Scientist: The target is a DUF4879 domain-containing protein from Clostridia, possibly just one domain of it: MTVGSVSFAAPAAPLTDVMVYAVGSEQYGQYEYLDYDQIRTVEDHGGDPFYIVTADYGYSRQSSRIAKLNGIKLDYIGTEDIDTNGDSIVDVFLHYWDASGQTGGEFTYQATSENAPWNTYSDSIIIR

The starting antibody Fv is: VH: EVQLEQSGAELMKPGASVKISCKATGYSSKLDPLEWIKQRPGHSLEWIGEIHAVLDLTYYNEKVKGKVTFTADASSNTAYMQLSSLTSEDSAVYYCARAFLGFDYWGQGTTLTVSS VL: DIELTQSPATLSVTPGDSVSLSCRASQSVEKMLHWYQQKSHESPRLLIKYTSRSSSGIPSRFSGSGSGTDFTLSINSVETEDFGVYFCQQSKSGQKTFGGGTKLDIK

Where does it sit?

Colleague: Across the target's strands, including Y51, I77 to I82, Y96 and D98, and a loop carrying G29, Q30, Y31 and Y33. Numbering runs sequentially along each chain, without an antibody scheme. All structures here, and the effect of every swap, come from computation rather than measurement.

Scientist: What happens with light-chain K31N and M32H, in CDR-L1?

Colleague: Predicted binding is far weaker, so the starting design remains the incumbent. Originally, K31 only grazes the target's I77, while M32 rests against its G78, T79 and Y96. A flexible, nonpolar methionine plausibly suits that surface better than a polar histidine, but the variant cannot be placed reliably, and neither swap is isolated.

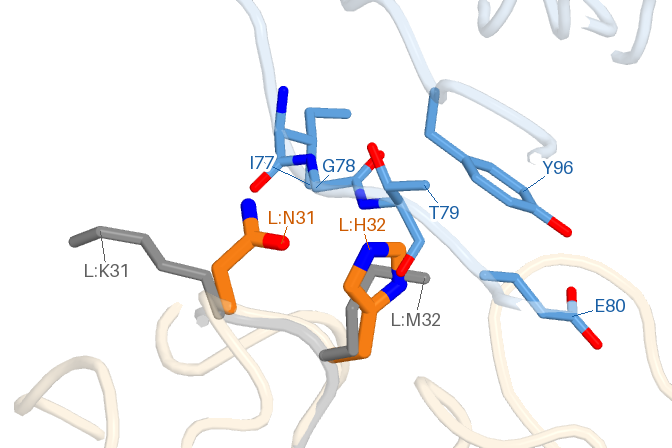
Light-chain M32H and K31N, laid onto the earlier pose near I77 to E80 and Y96, with old side chains gray, new ones orange and target residues blue. Here and below, any dashes link polar atoms that lie close in one sampled model; the description keeps to bonds found in a majority of the models.

Scientist: And heavy-chain F100K with light-chain E30D?

Colleague: That variant is predicted to bind worse and is dropped. In CDR-H3, F100 covers the target's G24, S25 and G29 to Y31, whereas lysine keeps only Q30. Light-chain E30 hydrogen-bonds to the target's Y76 and T79 backbone, which the shorter aspartate hardly reaches. Heavy-chain R98 also loses its bond to the G29 backbone. Either swap could be responsible.

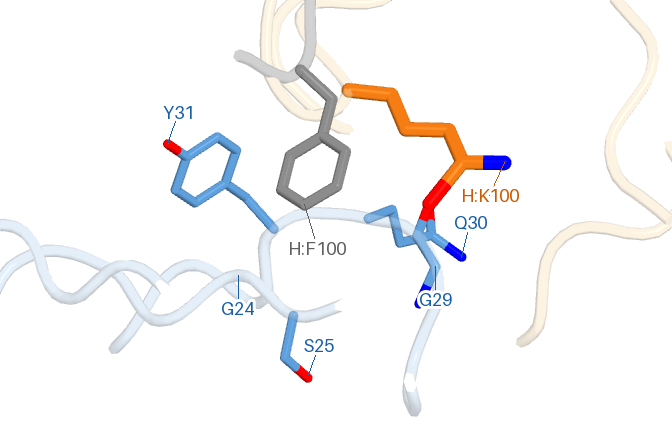
Heavy-chain F100K beside the target's G24, S25, G29, Q30 and Y31.

Scientist: What about heavy-chain S28D and L101F?

Colleague: The pair is computed to be favorable and becomes the incumbent. In CDR-H1, S28 only brushes the target's Q30, while D28 hydrogen-bonds to it through its own backbone. In CDR-H3, L101 touches the target's Y31, P49 and Y51; phenylalanine gives up P49 but adds G24 and Y96. A ring seems well suited to those tyrosines, though the credit cannot be divided.

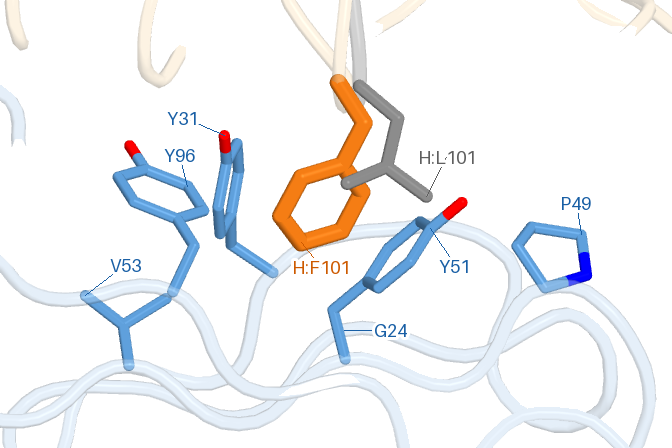
Heavy-chain L101F among the target's G24, Y31, P49, Y51, V53 and Y96.

Scientist: How does heavy-chain A99N fare?

Colleague: It is predicted to bind more tightly, and it is carried forward. Both alanine and asparagine make only glancing contact with the target's Y31, so direct contacts don't explain the gain. Neighboring heavy-chain F101 does acquire a backbone hydrogen bond to Y31, suggesting that asparagine helps position CDR-H3.

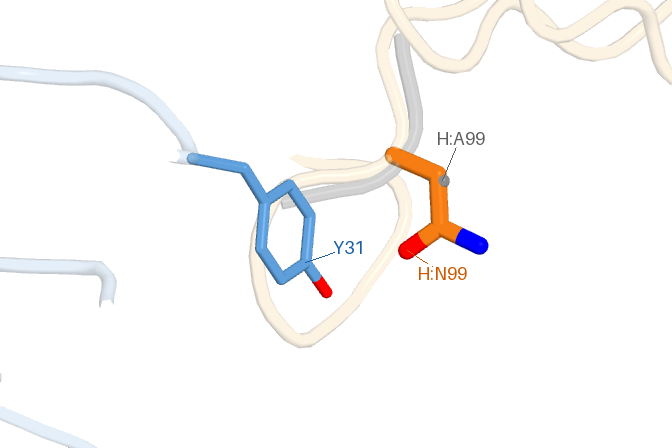
Heavy-chain A99N near the target's Y31.

Scientist: What do heavy-chain Y27D and D32E do in CDR-H1?

Colleague: Predicted binding is about the same, and the incumbent stays. Y27 just skims the target's Q30, and aspartate has no lasting contact. At position 32, either acid lies against the target's Y33, so little changes at the interface.

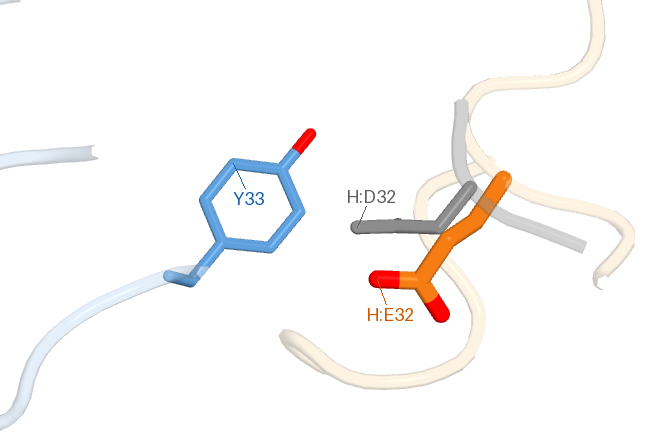
Heavy-chain D32E beside the target's Y33.

Scientist: And light-chain K92L, in CDR-L3?

Colleague: That swap is computed to be strongly unfavorable and is discarded. K92 forms a salt bridge with the target's D81, pairs backbone to backbone with it, and hydrogen-bonds to the T79 backbone. Uncharged leucine scarcely meets either residue. Light-chain E30 and G94 also lose their bonds to the T79 and D81 backbones, and new heavy-chain contacts don't compensate. The positive side chain probably secures a wider network along this strand.

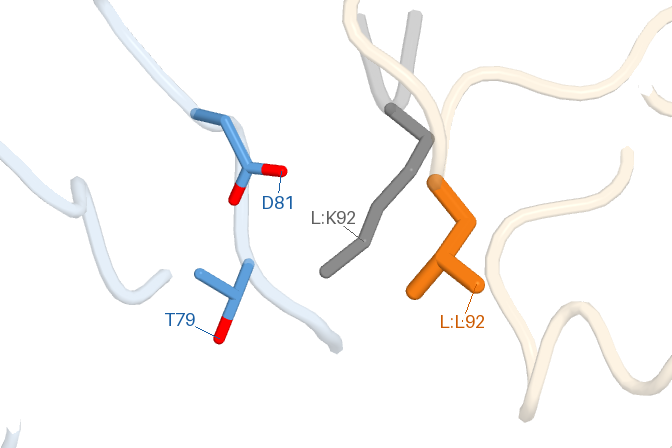
Light-chain K92L beside the target's T79 and D81.

Scientist: What about its neighbor, light-chain S91T?

Colleague: The prediction is essentially unchanged, so serine stays. Both residues have only marginal contact with the target's E80, and the extra methyl group apparently finds nothing to do.

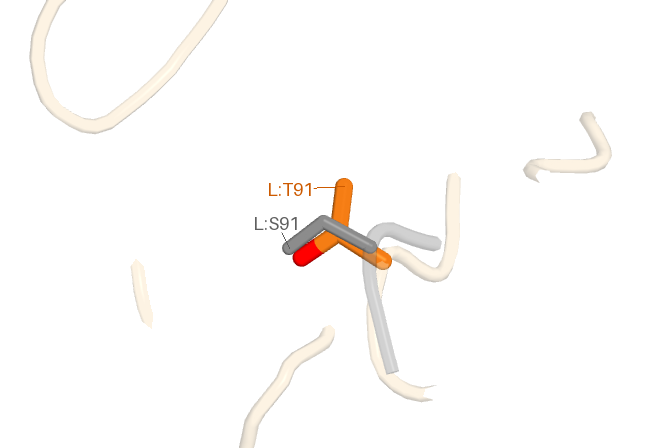
Light-chain S91T, with no target residue close enough to be drawn.

Scientist: And heavy-chain S29N?

Colleague: It is computed to be neutral and isn't kept. Neither side chain at this CDR-H1 position touches the target consistently, which likely explains the indifference.

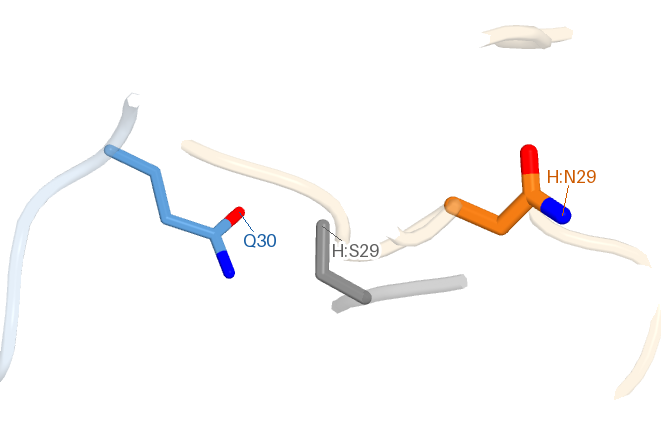
Heavy-chain S29N with the target's Q30.

Scientist: What comes of heavy-chain H52L with light-chain R53K?

Colleague: Predicted binding is stronger, making this the incumbent. In CDR-H2, leucine settles against the target's Y33, which histidine only grazed. In CDR-L2, lysine preserves arginine's salt bridge to the target's D98 and its contact with I77. Heavy-chain L31 and D32 also gain contacts with the target's Q30, including a hydrogen bond from D32. Better nonpolar contact with Y33 is a plausible cause, but the swaps arrive together.

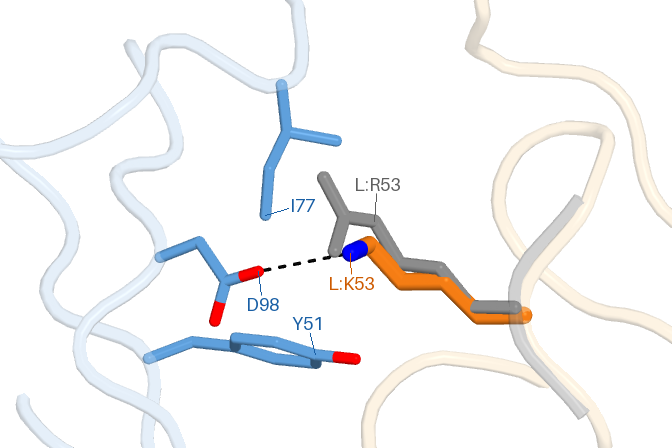
Light-chain R53K near the target's Y51, I77 and D98.

Scientist: How about heavy-chain V54W and F101W?

Colleague: The variant is predicted to bind about as well, so the incumbent holds. W54 leans on the target's Y33, as valine does. W101 retains phenylalanine's contacts, adds the target's M1, P49 and V53, and hydrogen-bonds to the G24 backbone. Heavy-chain N99 also bonds to the target's Y31. There is evidently room for a larger ring, but the contacts don't explain why no benefit follows.

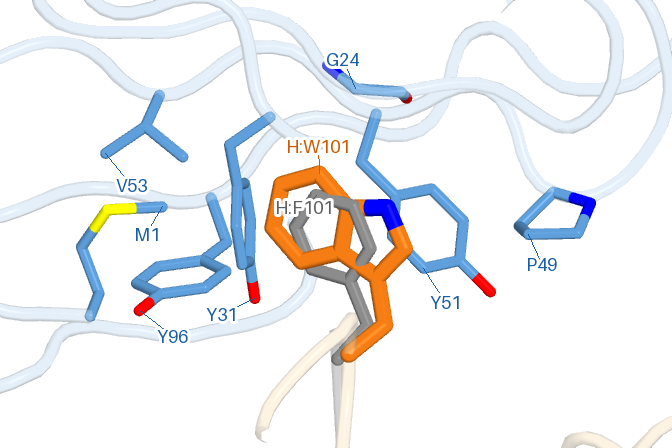
Heavy-chain F101W among the target's M1, G24, Y31, P49, Y51, V53 and Y96.

Scientist: And heavy-chain L55A with light-chain Y50N?

Colleague: This one is predicted to bind much more weakly and is set aside. Alanine loses the contact that L55, in CDR-H2, makes with the target's Y33. In CDR-L2, Y50 lies against the target's Y51, I77 and Y96, while asparagine keeps only I77. Heavy-chain F101 also loses its backbone bond to Y31. Both swaps remove bulk from beside target tyrosines, so either or both may account for the drop.

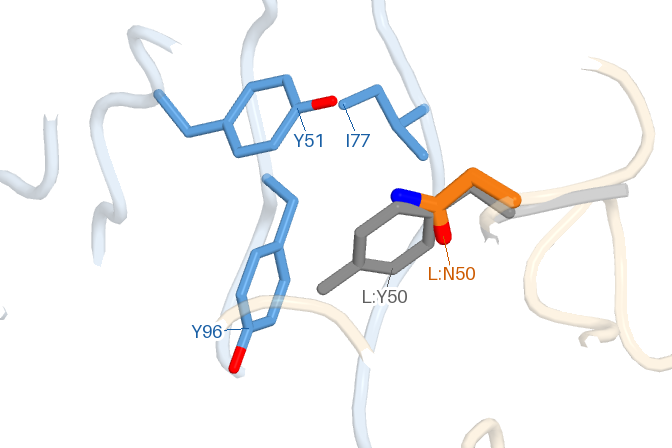
Light-chain Y50N beside the target's Y51, I77 and Y96.

Scientist: What happens with heavy-chain F100Y and light-chain K92R?

Colleague: Predicted binding holds level, and neither swap is adopted. Tyrosine covers much the same surface as phenylalanine and adds hydrogen bonds to the target's S25 and Q30 backbones, though heavy-chain R98 loses its bond to G29. Arginine reproduces lysine's bonds to the target's T79 and D81, including the salt bridge. Alongside F100K and K92L, this suggests that the ring at heavy-chain 100 and the charge at light-chain 92 matter more than the exact residues.

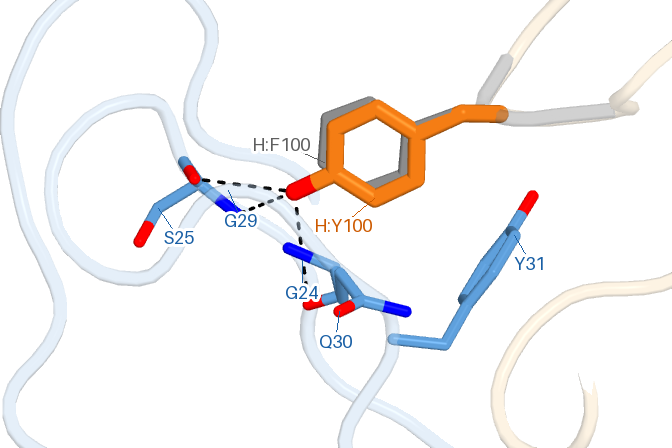
Heavy-chain F100Y beside the target's G24, S25, G29, Q30 and Y31.

Scientist: What about heavy-chain D28N and L55Y?

Colleague: Together they are computed to make little difference, leaving the incumbent in place. N28 keeps the backbone bond to the target's Q30, so that bond seems not to need a negative charge. Y55 takes over leucine's contact with the target's Y33, although heavy-chain V54 loses Y33 and L31 loses Q30.

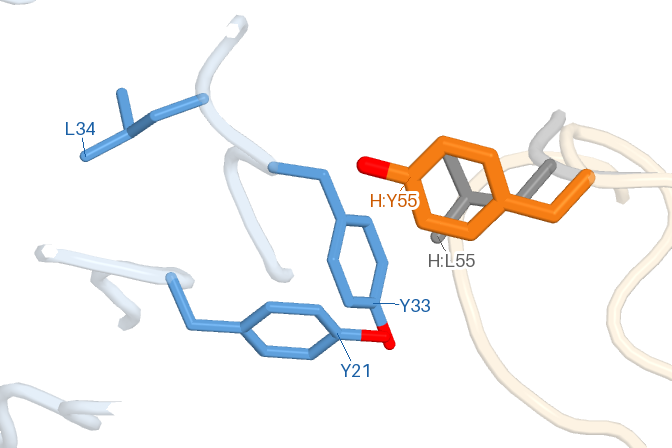
Heavy-chain L55Y near the target's Y21, Y33 and L34.

Scientist: And heavy-chain P33G?

Colleague: It is predicted to bind worse, so proline stays. In the incumbent, P33 sits against the target's Y31, while glycine makes no stable contact. Light-chain M32 and K53 also lose touch with the target's T79 and I77, respectively. Proline probably provides both a nonpolar surface and stiffness at the end of CDR-H1.

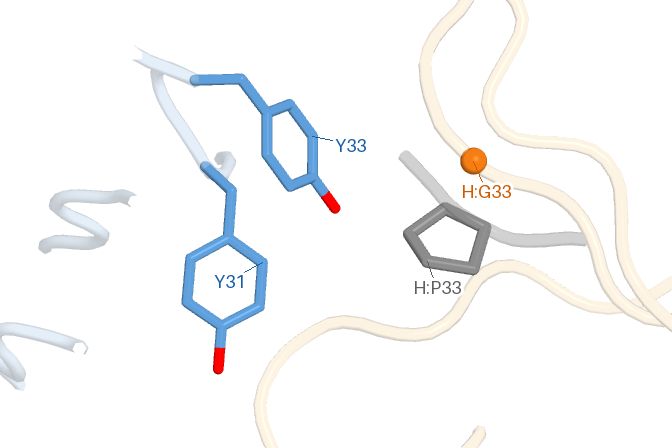
Heavy-chain P33G near the target's Y31 and Y33.

Scientist: Which design comes out best overall?

Colleague: The one carrying heavy-chain S28D, H52L, A99N and L101F with light-chain R53K. It is predicted to bind far better than the start, with a confidently modelled interface. Its sequence is: VH: EVQLEQSGAELMKPGASVKISCKATGYDSKLDPLEWIKQRPGHSLEWIGEILAVLDLTYYNEKVKGKVTFTADASSNTAYMQLSSLTSEDSAVYYCARNFFGFDYWGQGTTLTVSS VL: DIELTQSPATLSVTPGDSVSLSCRASQSVEKMLHWYQQKSHESPRLLIKYTSKSSSGIPSRFSGSGSGTDFTLSINSVETEDFGVYFCQQSKSGQKTFGGGTKLDIK

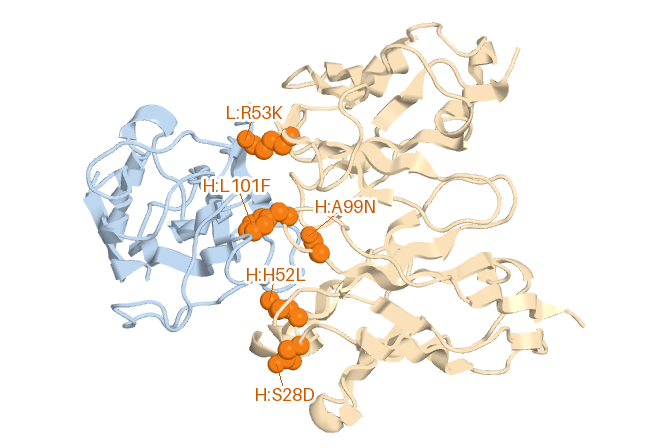
The final complex, with the target pale blue, the binder pale orange and side chains that differ from the start as orange spheres.

Scientist: So what does this target want from a binder?

Colleague: The predictions favor aromatic rings at heavy-chain 100 and 101 and light-chain 50, covering the target's G24, Y31, Y51 and Y96, with light-chain M32 alongside. They favor nonpolar bulk at heavy-chain 52 and 55 against the target's Y33, proline at heavy-chain 33, and asparagine over alanine at heavy-chain 99.

On the acidic side, they favor lysine or arginine at light-chain 92 and 53, facing the target's D81 and D98. Light-chain K96 also pairs with the target's E80, though it is never varied, and light-chain E30 has the length to reach Y76 and T79.

The clearest things to avoid are leucine at light-chain 92 and glycine at heavy-chain 33. Paired swaps also argue, less directly, against replacing the rings or the methionine with polar residues, or shortening heavy-chain L55 and light-chain E30. Enlarging side chains that already fit brings no predicted gain in these variants.